Interviewer: This site asks a binder to satisfy two kinds of chemistry at once. One part is a loop where greasy valines and methionines sit beside a charged arginine, and another is a pocket of histidines and aromatic rings. The target is a DinB family protein from Phycisphaerae, perhaps one domain of it, and the binder is a 63-residue minibinder.
The target sequence: MSILRDAILITWKRNRNYAERMVAPLSDAQMIVQPVARVMMNHPAWILSHLNVYAPIAAAMLSRRAFEDPIDHPFGQKSAPSGDARVYPPRATLLADYLRLHDEALRALETADDSVFAEANPIERWRGMHPRIGDMLVTLMVKHESMHLGQLSAWRRAMGMPRVEM
The starting binder: DYLVDVFAELSGMSKEEVREAFENYEEVKGGDLDEVVEAIEEADDDDRPLVVSIYLDQMMDEF
How do we know what a change does?

Designer: We only have predictions. The structures, and the shifts in binding inferred from them, come from a model that scores each variant's interface, and nothing here is measured. Whether any of these designs really binds is unknown.

Interviewer: The first design makes two changes, V28S in helix 2 and E62S in the loop near the binder's C-terminus. How does it fare?

Designer: Predicted binding is reduced, so the starting binder remains the working design. There, the binder's V28 packs against the target's Q77, and E62 forms a salt bridge with the target's K143. The variant has no reliably modelled position for either serine. Serine is small and uncharged, so it probably cannot replace the salt bridge, though the pair doesn't show which change matters more.

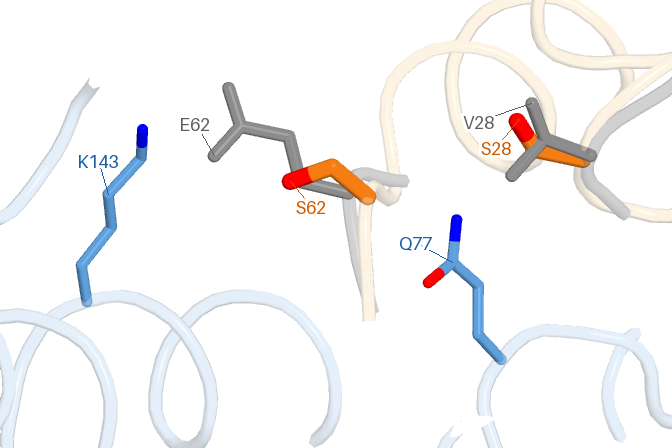
Close-up of V28S and E62S, with the old side chains in gray, the new ones in orange, and the target's Q77 and K143 in blue. Each close-up shows one of several predicted models, with close polar atoms joined by dashes; some don't hold up in repeat predictions, and the text doesn't count them.

Interviewer: Next come A21I in helix 2 and D57S in helix 4.

Designer: Together they are predicted to be beneficial, and both are carried forward. Position 21 has no lasting contact with the target before or after. D57 hydrogen-bonds to the target's Q151 through its side chain; S57 keeps such a bond and adds one from its backbone. Serine can plausibly do this job because it is polar without needing a charge. The benefit still belongs to the pair.

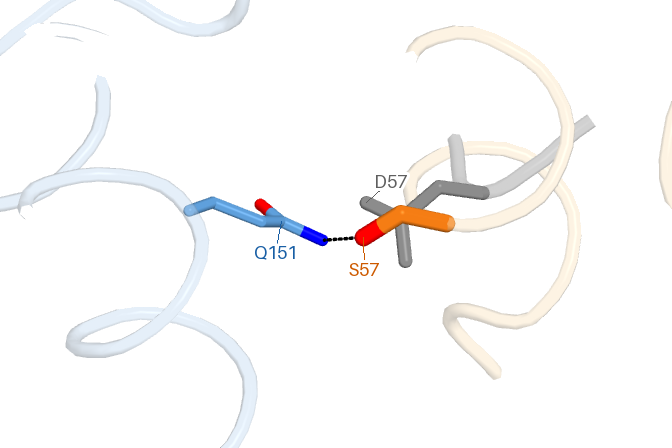
Close-up of D57S beside the target's Q151.

Interviewer: Now V28R in helix 2 is joined by I54L in helix 4.

Designer: This one is expected to be a weaker binder, and the working design stays put. R28 gives up V28's packing on the target's Q77 for a hydrogen bond from its own backbone. L54 touches the same target residues as I54 did: V36, V39 and M41. Elsewhere, E62 gains a hydrogen bond to the target's H130 and F63 packs on L140. The contacts don't explain the loss; perhaps a long, charged arginine suits position 28 poorly.

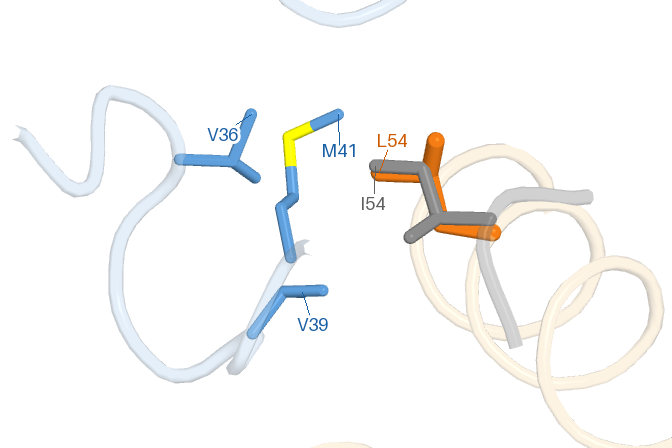
Close-up of I54L with the target's V36, V39 and M41.

Interviewer: What about E38I in helix 3 with F63L at the C-terminal end?

Designer: The pair is predicted to be advantageous and becomes part of the working design. I38 now packs on the target's R38, where E38 made no steady contact. L63 still packs on the target's Y54, W126, M136, T139 and H144, while its backbone hydrogen bond moves from H50 to Y54. The binder's D61 also gains hydrogen bonds to the target's H50 and H144. Leucine is smaller than phenylalanine but still greasy, which may be why the pocket accepts it. Neither change can be credited alone.

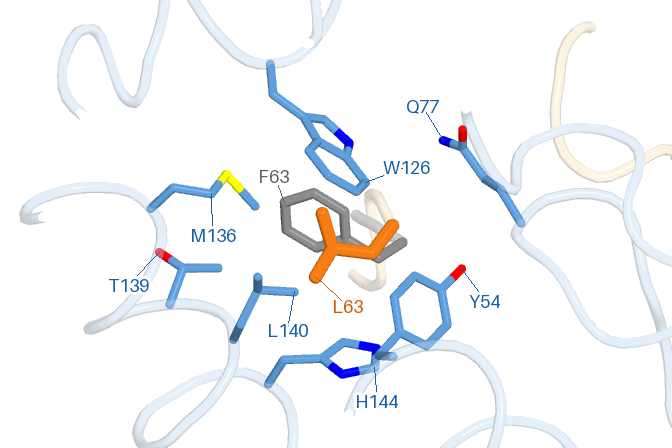
Close-up of F63L with the target's Y54, Q77, W126, M136, T139, L140 and H144.

Interviewer: I54M, in helix 4, is made alone. Does a more flexible greasy side chain serve here?

Designer: It is predicted to be damaging, so I54 stays. Isoleucine packs on the target's V39 and M41. Methionine keeps M41 but leaves V39, reaching Q151 and A154 instead. A likely reason is that the longer, floppier chain fills the space beside V39 less well.

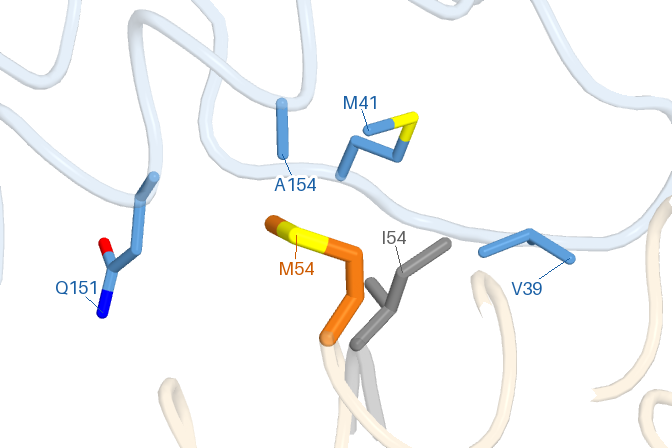
Close-up of I54M with the target's V39, M41, Q151 and A154.

Interviewer: Then K29T in helix 2 and E42W in helix 3, together.

Designer: Predicted binding is greatly reduced, and neither change is kept. In the working design, K29's side chain hydrogen-bonds to the backbone of the target's Q77, while E42 packs on the target's R38 and forms a salt bridge with it. The model cannot place the variant dependably, so its new contacts can't be read. Tryptophan has no negative charge to pair with R38, which probably contributes, but K29T may matter too.

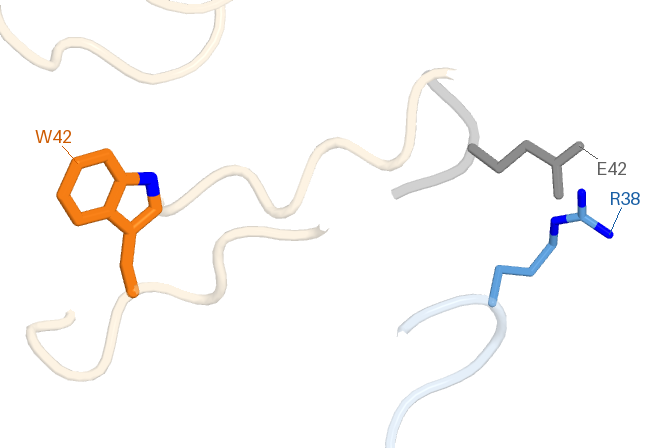
Close-up of E42W, laid onto the earlier design's pose, with the target's R38.

Interviewer: E42 changes again, this time to phenylalanine, alongside Q58R in helix 4.

Designer: The outcome is strongly deleterious in the prediction, and the working design is unchanged. Q58's side chain hydrogen-bonds to the backbone of the target's M40 and N42 and packs on M41 and N42. Once more, the variant lacks a trustworthy placement. Phenylalanine, like tryptophan, cannot form E42's salt bridge, a plausible part of the loss. How much Q58R adds is unclear.

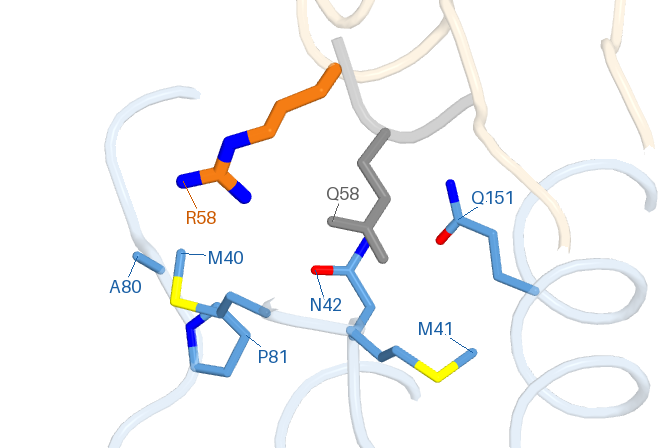
Close-up of Q58R with the target's M40, M41, N42, A80, P81 and Q151.

Interviewer: How about V28M in helix 2 with D61L in the C-terminal loop?

Designer: Predicted binding is essentially unchanged, and the working design is kept as it was. M28 packs on the target's Q77 just as V28 did. D61 hydrogen-bonds to the target's H50, H144 and H148 and packs on M147 and H148; L61 loses those bonds but packs on H144, M147 and H148. K29 and L63 each lose a hydrogen bond as well. Perhaps the greasy packing offsets the lost polar contacts, though the two changes could also be masking each other.

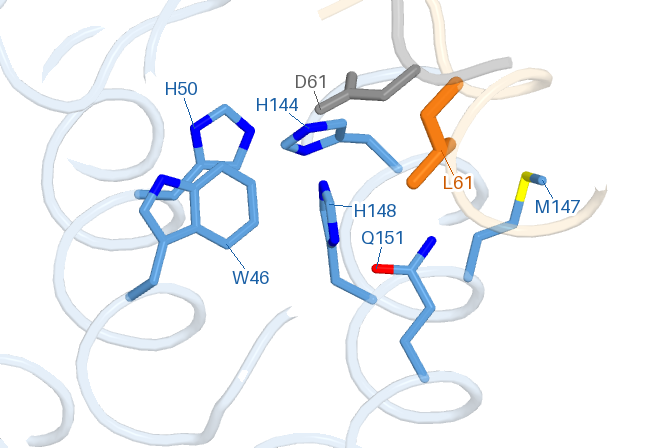
Close-up of D61L with the target's W46, H50, H144, M147, H148 and Q151.

Interviewer: Next, S57V in helix 4 and L63Q at the C-terminus.

Designer: This design is expected to be a much weaker binder, so S57 and L63 both remain. S57 hydrogen-bonds to the target's Q151 through backbone and side chain, and L63 sits among the target's Y54, W126, M136, T139 and H144. No dependable arrangement emerges for the variant. A polar glutamine is probably a poor replacement for leucine in that largely greasy pocket, but S57V could share the blame.

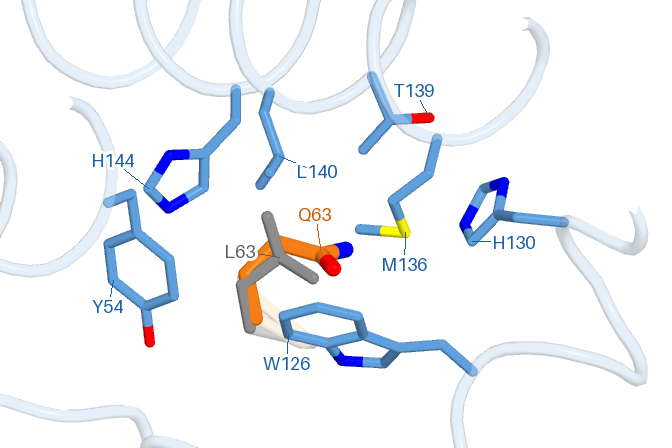
Close-up of L63Q with the target's Y54, W126, H130, M136, T139, L140 and H144.

Interviewer: A39Q in helix 3 is paired with Q58L in helix 4. Does a greasy residue at 58 help next to a methionine?

Designer: The pair is predicted to be severely damaging, and the working design holds. A39 only grazes the target's R38 and V39, whereas Q58 bonds to the backbone of M40 and N42. The model gives no firm position for either new residue. Leucine's side chain cannot make hydrogen bonds, which may explain part of the drop; the rest could come from A39Q.

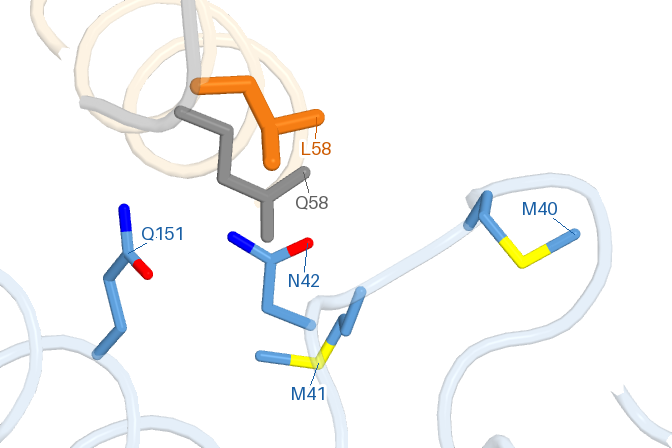
Close-up of Q58L with the target's M40, M41, N42 and Q151.

Interviewer: Two modest-looking changes in helix 3 follow: E35D and A39N.

Designer: Even so, predicted binding falls sharply, and both are dropped. E35 lightly meets the target's R38, and A39 skims R38 and V39. The variant's interface is too uncertain to interpret. Asparagine is bulkier and more polar than alanine, so it may crowd a close approach, but E35D was changed at the same time.

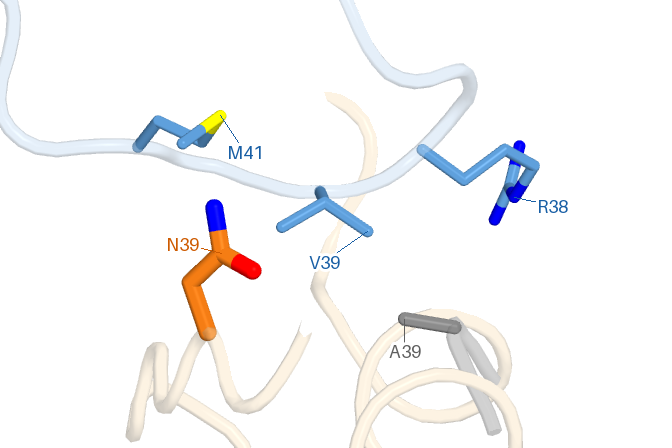
Close-up of A39N, laid onto the earlier design's pose, with the target's R38, V39 and M41.

Interviewer: A39D and E42D put two aspartates in helix 3. Doesn't E42D at least keep the charge?

Designer: It does, yet the pair is predicted to be highly deleterious, and the working design stands. D42 still packs on the target's R38 and keeps the salt bridge. D39 touches R38 only lightly and no longer reaches V39, while the binder's Y55 loses its hydrogen bond to the backbone of M40. Aspartate's shorter side chain may hold the helix less favorably at 42, but A39D is an equally open explanation.

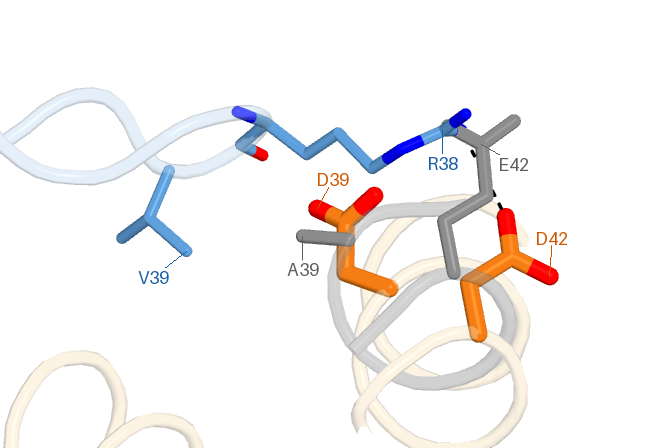
Close-up of E42D and A39D with the target's R38 and V39.

Interviewer: Now E23S in helix 2 with L63I at the C-terminus.

Designer: The combination is predicted to be neutral, so the working design keeps E23 and L63. Position 23 has no lasting target contact either way. I63 packs on the same residues as L63, the target's Y54, W126, M136, T139 and H144, and keeps the backbone hydrogen bond to Y54. Leucine and isoleucine are similar in size and greasiness, which fits the result.

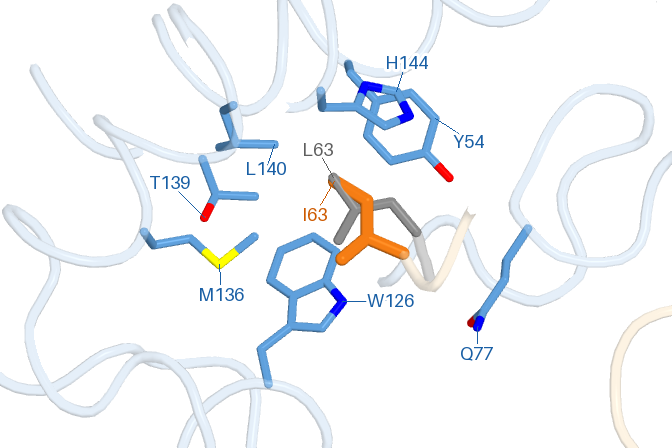
Close-up of L63I with the target's Y54, Q77, W126, M136, T139, L140 and H144.

Interviewer: I38M in helix 3 and Y55W in helix 4: one greasy swap, one aromatic swap.

Designer: Modelled binding is far weaker, and neither is carried forward. M38 loses I38's packing on the target's R38. Y55 packs on V39 and its side chain hydrogen-bonds to the backbone of M40; W55 does little more than brush those two residues. Tryptophan is aromatic but larger and has no hydroxyl, so it may not fit the same role. The two effects can't be separated.

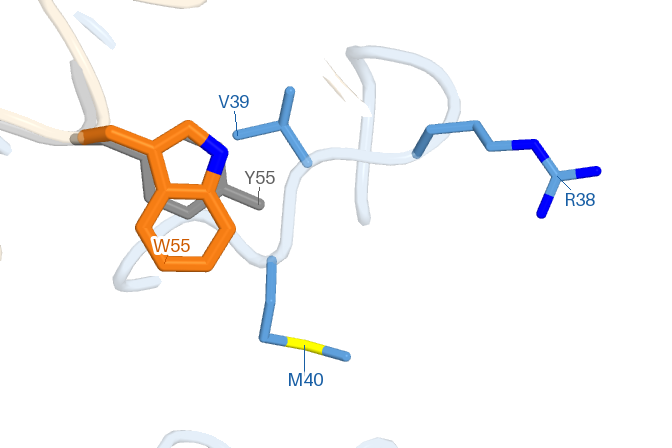
Close-up of Y55W with the target's R38, V39 and M40.

Interviewer: N24F, in helix 2, stands alone. What does a large aromatic do there?

Designer: It is predicted to be highly beneficial, and F24 joins the working design. As a single change, it owns the gain, but the contacts hardly explain it. Both N24 and F24 only skim the target's Q77. The one listed addition is elsewhere, a hydrogen bond from the binder's E62 to the target's H130.

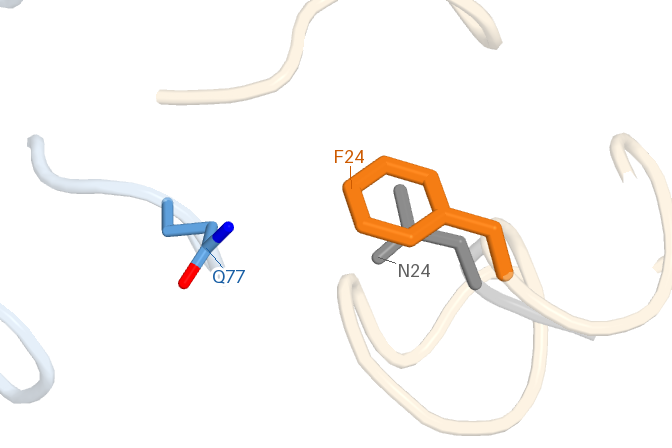
Close-up of N24F with the target's Q77.

Interviewer: And V51I in helix 4, which adds a single carbon?

Designer: Predicted binding is reduced, so V51 stays. Both side chains pack on the target's V39, and the contacts show no clear reason for the loss. The extra bulk may simply be hard to fit.

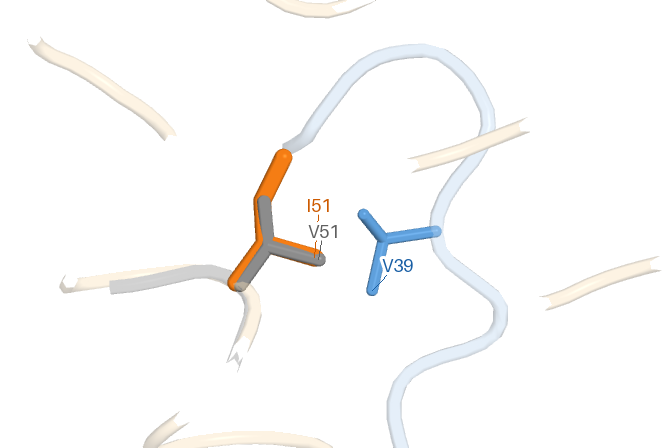
Close-up of V51I with the target's V39.

Interviewer: K29L in helix 2 and E62L in the C-terminal loop replace two charged residues with leucine.

Designer: They are predicted to be very damaging together, and the working design is untouched. K29's side-chain hydrogen bond to the backbone of the target's Q77 gives way to packing on Q77. E62 loses its bond to H130 but keeps a backbone hydrogen bond to Q77. A few contacts appear nearby, including A39 on the target's R38, while D61 no longer packs on H148. Leucine's inability to replace the side-chain hydrogen bonds is a likely factor.

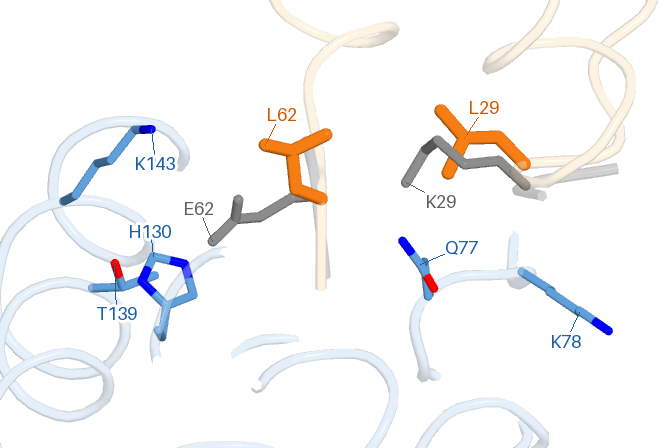
Close-up of E62L and K29L with the target's Q77, K78, H130, T139 and K143.

Interviewer: Y55R, in helix 4, is a single change. Can arginine take over from tyrosine?

Designer: The prediction says no: it is strongly deleterious, and Y55 remains. Tyrosine packs on the target's V39 and hydrogen-bonds to the backbone of M40, while arginine gets no reliable placement. Arginine lacks the aromatic ring and brings a charge, probably a poor match for V39.

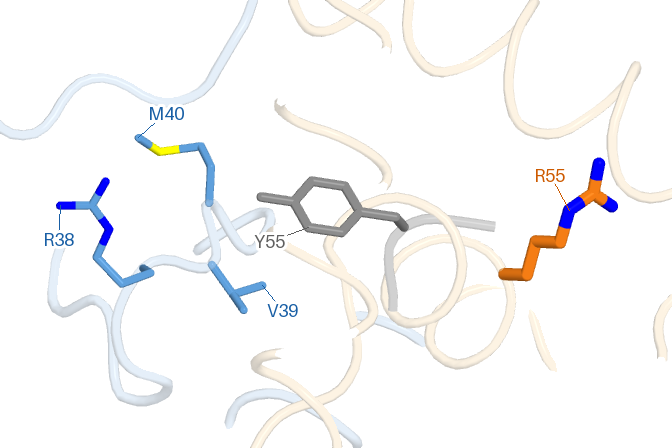
Close-up of Y55R, laid onto the earlier design's pose, with the target's R38, V39 and M40.

Interviewer: Which design is the overall best?

Designer: The one with A21I, N24F, E38I, D57S and F63L. It is expected to be a far stronger binder than the starting design, with a confidently predicted interface.
The best design: DYLVDVFAELSGMSKEEVREIFEFYEEVKGGDLDEVVIAIEEADDDDRPLVVSIYLSQMMDEL

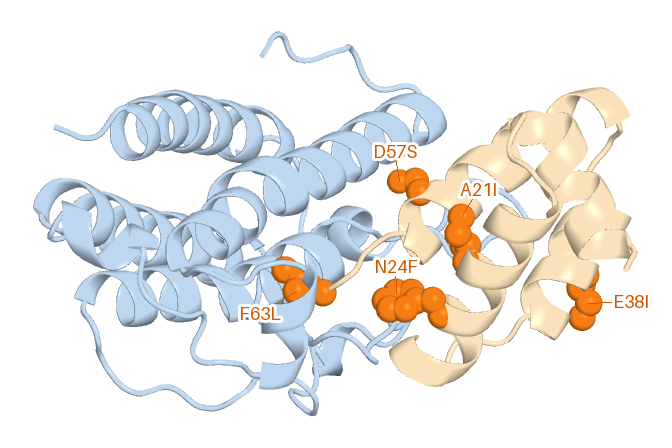
The whole final complex, with the target in pale blue, the binder in pale orange, and the side chains that differ from the start as orange spheres.

Interviewer: So what does this target want from a binder?

Designer: The predictions favor a tyrosine at 55, packing on the target's V39 and bonding to M40's backbone; arginine alone there is very damaging, and tryptophan fares badly in a pair. Beside it, they favor V51 and I54: even isoleucine at 51 or methionine at 54 costs binding.

Around the target's R38, keep E42 for its salt bridge and a small alanine at 39. Every replacement tried at either position does badly, though always alongside another change. Q58 looks best left as a glutamine that can bond to the backbone of M40 and N42, with the same caution.

The pocket around the target's Y54, W126, M136 and H144 favors a greasy residue at 63. Leucine and isoleucine look similar, while glutamine appears in a design that does far worse. At 57, a small polar serine suits Q151.

Near the target's Q77, the predictions favor F24, the clearest single gain, even though its contacts don't say why. A greasy residue at 28 and a lysine at 29 also look sensible, as does a glutamate at 62 that can reach H130, but those lessons come from paired changes. Above all, avoid trading away the polar partners of R38 and of the loop backbone for grease, or putting polar groups into the greasy pocket.